# Side-chain swaps in a minibinder against a response regulatory domain

Target sequence: MALHVLVYSDDITVRRKVIQGIGTRPDSALPPLEFVEVATGPMVIERLAAAGIDLAILDGEATPFGGMGVAKQVKDEVEAPPPIVVLTGRPQDNWLASWSRAEAVVPRPIDPMRLTATVIDLLGAAAATRR

Starting binder sequence: GFSEKEKEILREFIKLKFDFDKNKKELISLYKNKIAVSESMKEYAKVFEKIDKSPVLQAVYFYEKYRDELDELQ

The two are predicted to dock like this:
Amino acid sequence: MALHVLVYSDDITVRRKVIQGIGTRPDSALPPLEFVEVATGPMVIERLAAAGIDLAILDGEATPFGGMGVAKQVKDEVEAPPPIVVLTGRPQDNWLASWSRAEAVVPRPIDPMRLTATVIDLLGAAAATRR
Amino acid sequence: GFSEKEKEILREFIKLKFDFDKNKKELISLYKNKIAVSESMKEYAKVFEKIDKSPVLQAVYFYEKYRDELDELQ
Repeated sequence: MALHVLVYSDDITVRRKVIQGIGTRPDSALPPLEFVEVATGPMVIERLAAAGIDLAILDGEATPFGGMGVAKQVKDEVEAPPPIVVLTGRPQDNWLASWSRAEAVVPRPIDPMRLTATVIDLLGAAAATRR
Repeated sequence: GFSEKEKEILREFIKLKFDFDKNKKELISLYKNKIAVSESMKEYAKVFEKIDKSPVLQAVYFYEKYRDELDELQ
């Protein structure tokens, strides 16, 4: 049983860095990860409204729908959304990422170790709840 | 660049951004009366027309779009 991780950015380079930084087996205690790439804000809403995503990573620098706005919209509109990580481009935006109720904020440029640790922690907590 | 009148719109937004929920009515007015009719910002306002029912969400997306310009005015 794989865990599904949604990765949102309009920029394919950002999505590739996230996926390559985490890898499909970042922690032996977790099932393998499968990534679901999404390039548009409306598709994030639609995909998270459907079941089957265990964590979402949203690019705060994405356009035209920034990841902090998408996080807020998901929390407002999606019933029982998965944990959300927002990638910020500027530290002065951390207040808005927190206000959007994202579970974690990871600054750009992406540190793969920091991002991976964050993802493992959130997926581990979610798996424990399901058991 | 933004005109001086457009910069005043941004300064007015800055006063409201710290509590979007509390300032909901002021955000609606700012959007309707100034942003949506501004020469530089009206095209942006039309992109998010479907979220007009959520002034708080609209303010978040507005902040993300104009964050560099807002920073320069603070």

The target is a response regulatory domain-containing protein from Actinomycetota, and the binder is a 74-residue minibinder. The site on the target includes a loop from Gly60 to Gly66, the helix that follows it, and a neighbouring patch bearing Arg90, Asp93, Trp95 and Trp99. The starting binder meets this surface mostly with its fourth helix.

Every structure and every effect on binding described here is computed rather than measured. Each step makes one or two swaps in the parent, meaning the best design up to that point.

## Step 1: K17W and Y61H

Is K17W with Y61H an upgrade over the starting design for binding?

Prediction: No, it is a downgrade, and the start remains the parent. Binder Tyr61, in helix 4, lies against target Phe65, Gly69 and Val70, hydrogen bonding to the backbone of the latter two and to Gln73. Binder Lys17, in helix 1, only grazes target Trp95. The variant cannot be placed reliably. Histidine may be too short to reach tyrosine's partners, though either swap could be responsible.

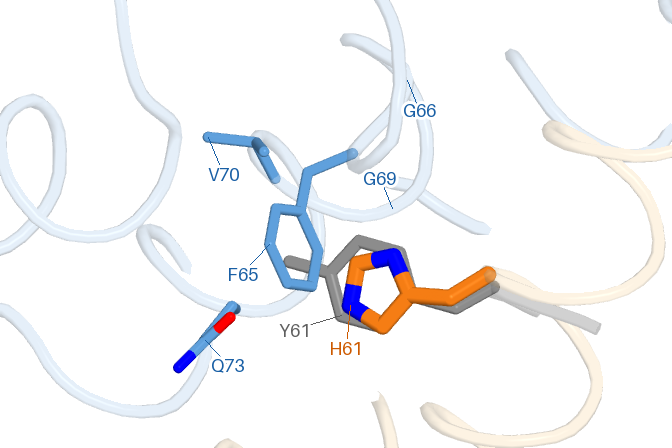
Y61H, with the old side chain in gray, the new one in orange, and target residues including Phe65, Val70 and Gln73 in blue. Dashes in these pictures mark polar contacts in a single prediction; only those that persist from model to model count as bonds in the text.

## Step 2: K17W and Y61I

In what direction, if any, do K17W and Y61I move binding?

Prediction: Sharply downward, so neither is kept. Again no dependable pose emerges. Isoleucine has neither the ring that binder Tyr61 lays against target Phe65 nor a polar group for Gln73. Since K17W is shared with step 1, the larger drop suggests that isoleucine suits position 61 even less than histidine does.

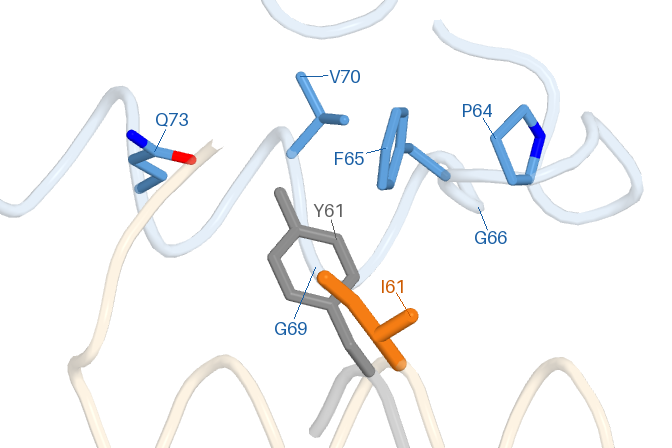
Y61I beside target Phe65, Gly69, Val70 and Gln73.

## Step 3: K50A

Does K50A impair binding to the target?

Prediction: Yes, binding is expected to weaken, and the lysine stays. Binder Lys50 sits in helix 3 without any lasting contact with the target, and the alanine variant's placement is uncertain. The contacts do not explain this loss.

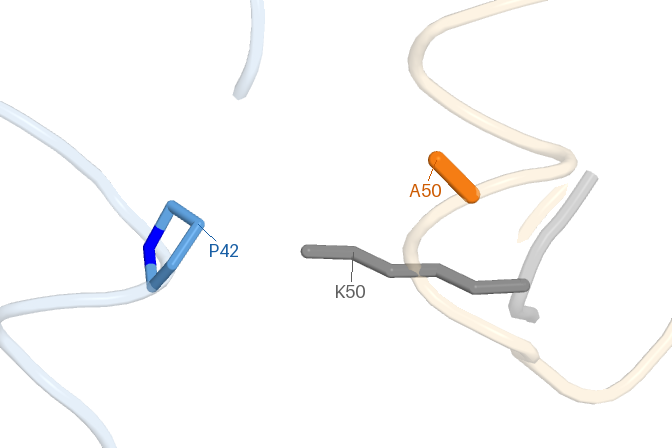
K50A, shown with target Pro42.

## Step 4: E64Q

What is the expected binding outcome of E64Q relative to the parent?

Prediction: Likely comparable, so the parent is unchanged. Binder Glu64, in helix 4, rests against target Gly66 and Met68 and hydrogen bonds to the backbone of Gly67, Met68 and Gly69. These begin a helix, where free amide groups suit a carboxylate. Gln64 bonds to the backbone of target Gly60 instead, while binder Arg67 loses that bond and binder Ile51 gains contact with target Phe65. The gains and losses appear to cancel.

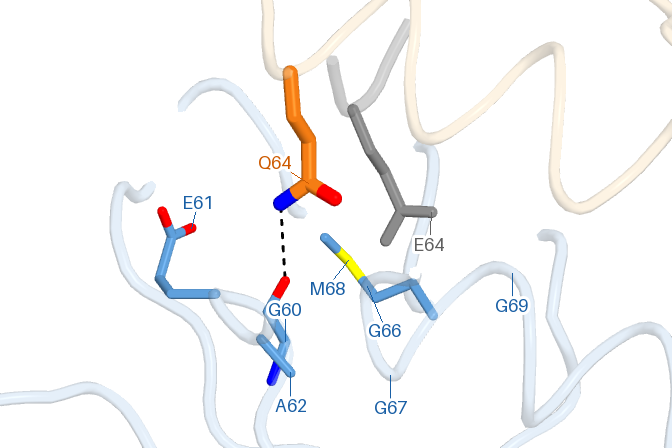
E64Q among target Gly60, Gly67, Met68 and Gly69.

## Step 5: D21G

Is D21G an upgrade over the parent?

Prediction: No, it is a downgrade and is set aside. Binder Asp21 lies in a loop and only brushes target Trp99, and the glycine variant has no trustworthy pose. So faint a contact explains little, but glycine may make the loop too flexible.

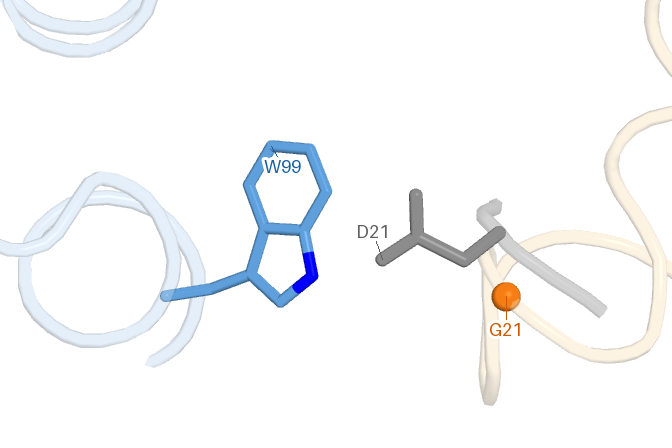
D21G near target Trp99, with the variant laid onto the parent's pose.

## Step 6: D71P

Which way, if at all, does D71P move binding?

Prediction: Downward, and the aspartate is retained. Binder Asp71, late in helix 4, forms a salt bridge with target Arg90 and a hydrogen bond with Gln92. The variant's binding mode is unresolved. Proline's side chain can supply neither interaction and tends to distort helices, and either effect could account for the loss.

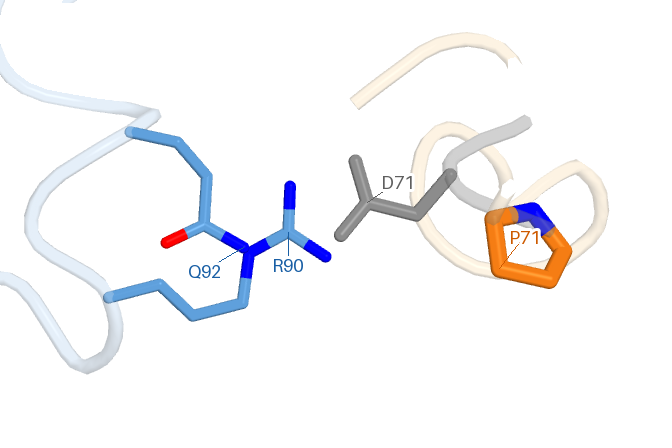
D71P overlaid on the parent's pose, beside target Arg90 and Gln92.

## Step 7: L57I and E64W

Do L57I and E64W together impair binding?

Prediction: Yes, modelled binding falls, and both are dropped. Binder Leu57, in helix 4, leans on target Gly69, Lys72 and Gln73, while binder Glu64 tucks against the start of that same target helix. No reliable pose results. Tryptophan is plausibly too bulky so close to the backbone, although isoleucine's different branching may also matter.

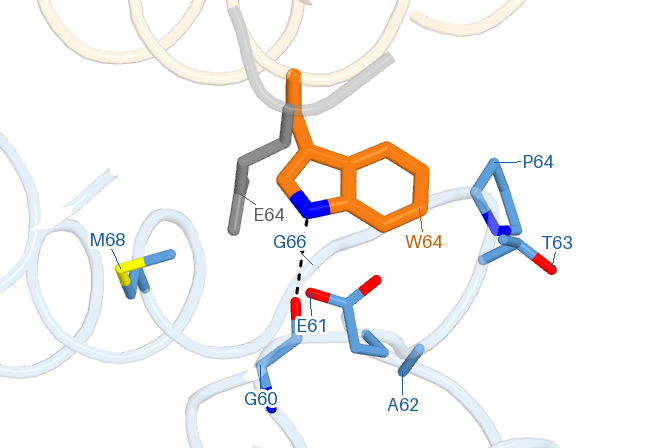
E64W beside target Gly60, Thr63, Gly66 and Met68.

## Step 8: L57E and V60I

How is binding expected to compare with the parent's after L57E and V60I?

Prediction: Likely much impaired, so the parent stands. Binder Val60, in helix 4, fits between target Gly69, Leu96 and Trp99, about a turn from binder Leu57. The variant finds no clear position. Isoleucine may overfill that space, and glutamate may bring a charge where leucine provides nonpolar contact, but their effects cannot be separated.

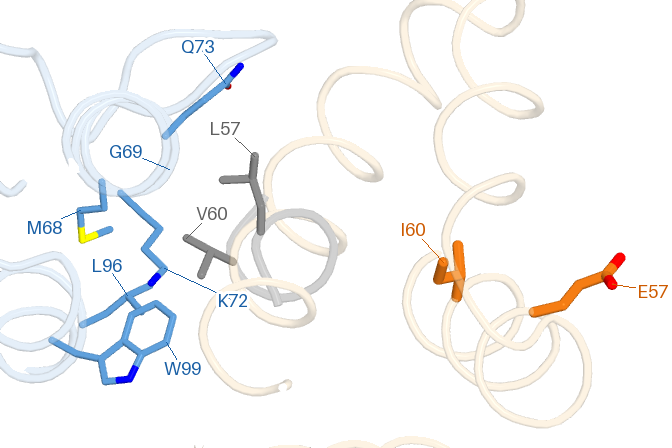
V60I and L57E laid onto the parent's pose, with target Gly69, Lys72, Gln73, Leu96 and Trp99.

## Step 9: R67K

Is R67K an upgrade for binding?

Prediction: No, it is a large downgrade, and arginine stays. From helix 4, binder Arg67 forms salt bridges with target Glu61 and Asp93, bonds to the Gly60 backbone, and lies against Arg90 despite their like charges. The lysine variant cannot be placed with confidence. Since the charge is preserved, the site probably needs the reach and multiple hydrogen bond donors of arginine's flat guanidinium group.

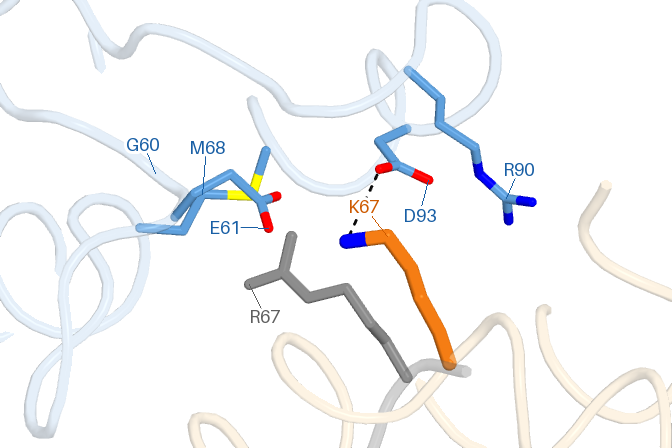
R67K among target Gly60, Glu61, Arg90 and Asp93.

## Step 10: L57M and Y63D

In what direction, if any, do L57M and Y63D shift binding?

Prediction: Steeply downward, and neither carries forward. Binder Tyr63, in helix 4, hydrogen bonds to target Arg90 and Asp93 and nestles against Trp95 and Leu96. The variant lacks a credible pose. Aspartate removes the ring and may be repelled by target Asp93, though methionine could also disturb the fit of binder position 57 against target Lys72 and Gln73.

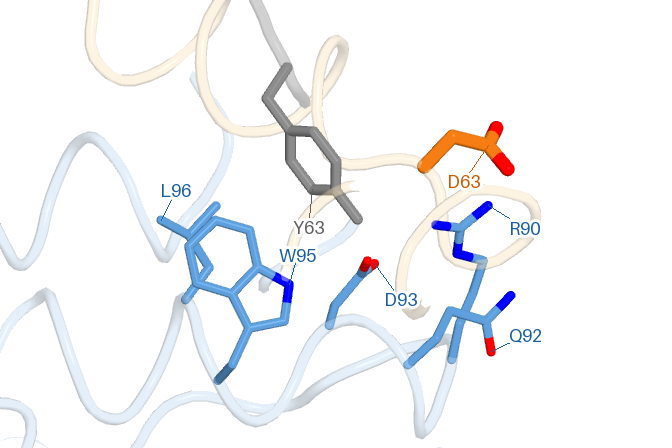
Y63D superimposed on the parent's pose, with target Arg90, Asp93, Trp95 and Leu96.

## Step 11: K17I and F20P

Do K17I and F20P impair binding to the target?

Prediction: No, computed binding improves greatly, and this variant becomes the parent. Where binder Lys17 only skims target Trp95, Ile17 settles against it. In the binder's loop, Pro20 keeps the contacts that Phe20 makes with target Trp95 and Trp99. Elsewhere, binder Phe18 now meets Trp95, binder Asp21 hydrogen bonds to Trp99, and binder Tyr44 bonds to the backbone of target Pro64.

Isoleucine and proline both offer nonpolar surfaces that suit tryptophan rings, and proline may also steady the loop. The credit belongs to the pair, since neither is tried alone.

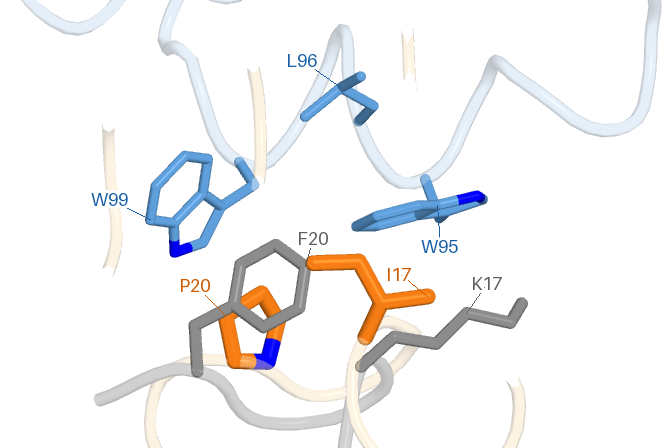
F20P and K17I beside target Trp95, Leu96 and Trp99.

## Step 12: I17P and E64D

What binding outcome is expected from I17P and E64D relative to the new parent?

Prediction: Likely far weaker, so both are discarded. In the parent, binder Ile17 touches target Trp95, and binder Glu64 bonds to the backbone of target Met68 and Gly69. The variant's placement is unreliable. Proline may disrupt helix 1, the shorter aspartate may fall short of the target backbone, or both.

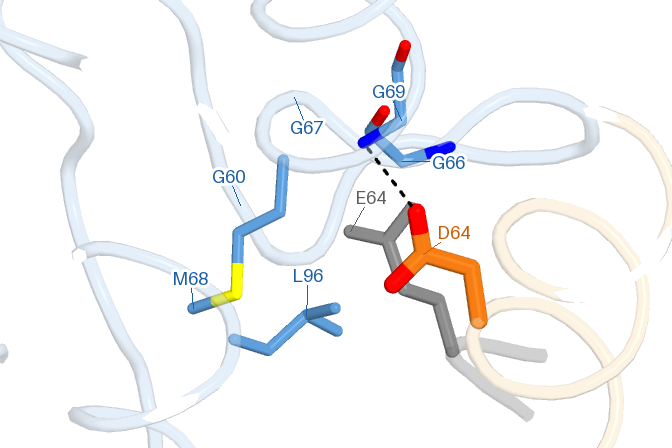
E64D near target Gly66, Gly67, Met68 and Gly69.

## Step 13: F18K

Is F18K an upgrade over the parent for binding?

Prediction: Yes, it is an upgrade, and Lys18 joins the parent. This helix 1 position contacts target Trp95 with either side chain, and lysine's long, positively charged arm can suit an aromatic face. Binder Ile51 gains contact with target Gly41 and Pro42, plus a backbone hydrogen bond to Gln73, while binder Tyr44 loses its bond to target Pro64. The benefit may therefore come partly from a small shift in how helix 3 sits.

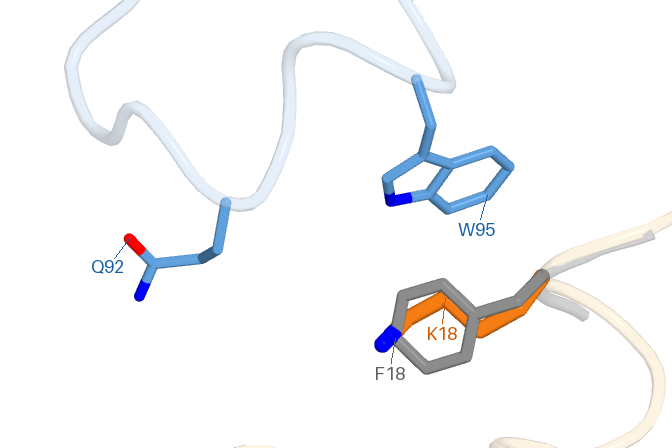
F18K beside target Gln92 and Trp95.

## Step 14: L57Q and Y61F

Which way, if at all, do L57Q and Y61F move binding?

Prediction: Far downward, leaving the parent as it is. Binder Phe61 still lies against target Phe65, Gly69 and Val70, but without the hydroxyl it loses tyrosine's hydrogen bonds. Binder Gln57 trades leucine's contacts along target Gly69, Lys72 and Gln73 for a bond to the Gly69 backbone. Together with steps 1 and 2, this suggests that position 61 needs both ring and hydroxyl, although each of these variants carries a second swap.

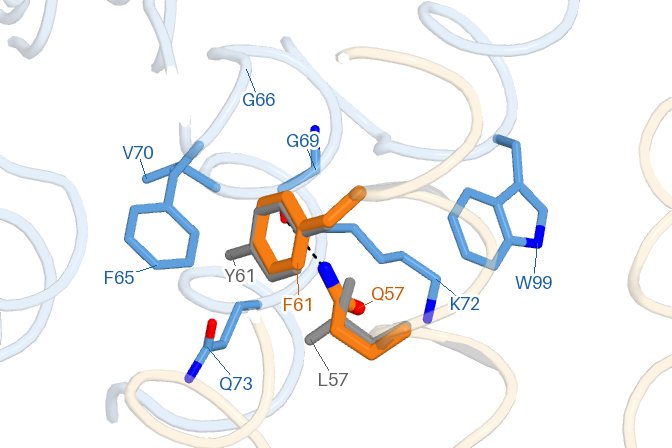
Y61F and L57Q with target Phe65, Gly69, Val70, Lys72 and Gln73.

## Step 15: K65Y

Does K65Y impair binding?

Prediction: No, binding is expected to stay about the same, and the parent keeps its lysine. Binder Lys65, in helix 4, sits at the fringe of target Thr63 and Pro64. Tyrosine makes fuller contact with both, but binder Tyr44 loses touch with Pro64, so one contact may simply replace another.

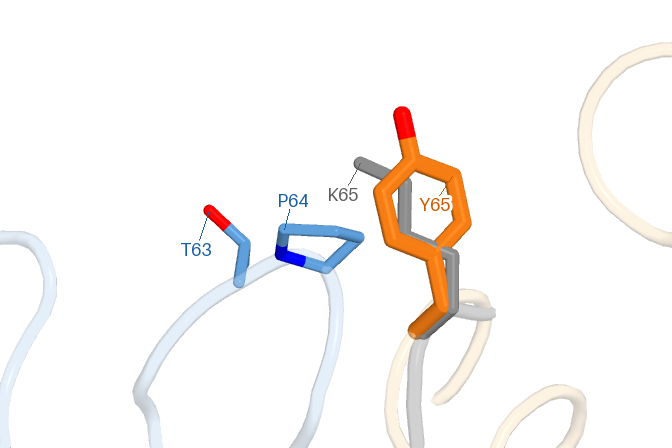
K65Y next to target Thr63 and Pro64.

## Step 16: D52M

How is D52M expected to fare against the parent?

Prediction: Likely much worse, and it is not adopted. Binder Asp52, in a loop, rests against target Gln73, close to the like charge of Glu77. Methionine removes that repulsion but hardly reaches Gln73, and binder Ile51 loses both its contact with target Gly41 and its backbone bond to Gln73. The long, nonpolar side chain may unsettle this corner of the binder.

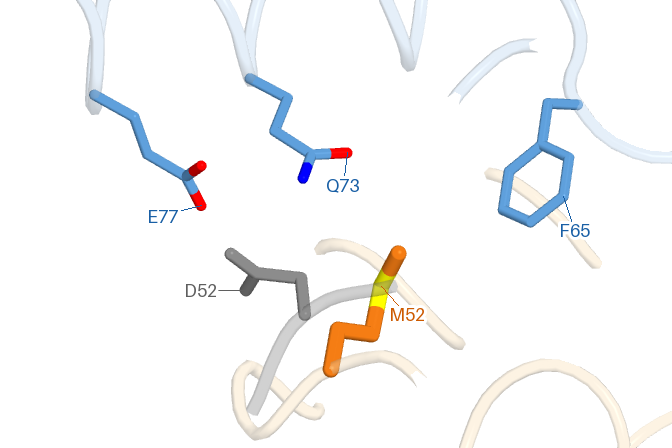
D52M near target Phe65, Gln73 and Glu77.

## Step 17: P20T

Is P20T an upgrade over the parent?

Prediction: No, it is a major downgrade, so proline remains. Binder Pro20 touches both target Trp95 and Trp99, whereas threonine keeps only Trp99. Farther away, binder Tyr44, Asp52 and Leu57 lose contact with target Pro64, Gln73 and Lys72, respectively. Such scattered losses suggest that proline's rigid ring helps seat the whole binder.

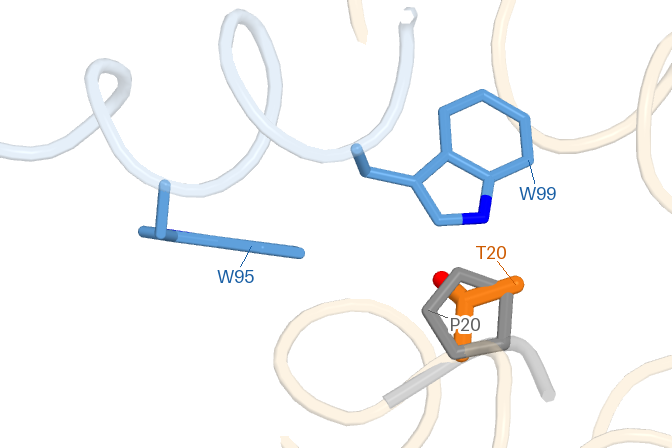
P20T beside target Trp95 and Trp99.

## Step 18: D52T

In what direction, if any, does D52T move binding?

Prediction: Upward, and the swap is kept. Binder Thr52 only lightly touches target Gln73 and Glu77, and binder Leu57 loses contact with target Gly69, so tighter packing is not an evident cause. Removing the negative charge near Glu77 may help, but methionine does that too and fares much worse. The position seems to favor a side chain that is small and polar as well as neutral.

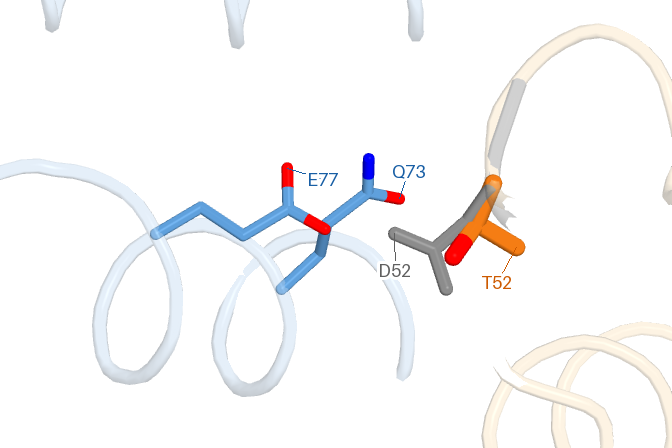
D52T near target Gln73 and Glu77.

## The resulting design

The best design overall is the step 18 variant, which carries K17I, F18K, F20P and D52T. Its predicted binding is far better than the start's, and its interface is modelled with confidence.

Final binder sequence: GFSEKEKEILREFIKLIKDPDKNKKELISLYKNKIAVSESMKEYAKVFEKITKSPVLQAVYFYEKYRDELDELQ

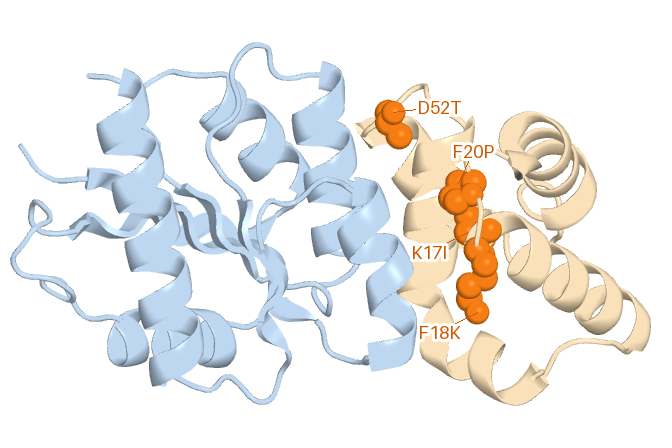
The whole final complex, with the target in pale blue, the binder in pale orange, and side chains that differ from the start as orange spheres.

## What does this target want from a binder?

The predictions favor a fourth helix that combines close packing with well-placed polar groups. On the binder, that means Tyr61 for target Phe65 and Gln73, Tyr63 for the patch around target Asp93 and Trp95, and nonpolar Leu57 and Val60 alongside, although these four are only varied in paired swaps. Single swaps support binder Arg67 between target Glu61 and Asp93, and binder Asp71 opposite target Arg90. Binder position 64 accepts glutamate or the similarly sized glutamine against the target backbone.

Around target Trp95 and Trp99, the predictions favor binder Ile17, Lys18, a rigid Pro20 and a hydrogen-bonding Asp21. On the other flank, binder Tyr44, Val47, Phe48 and Ile51 cover target Pro64 and Phe65, and a small, neutral threonine does best of those tried at binder position 52, near target Glu77.

In the binder, the predictions argue against lysine at 67, proline at 71, threonine at 20, glycine at 21, methionine at 52 and alanine at 50. With less certainty, they also discourage replacing Tyr61 or Tyr63, or making position 64 shorter or much bulkier.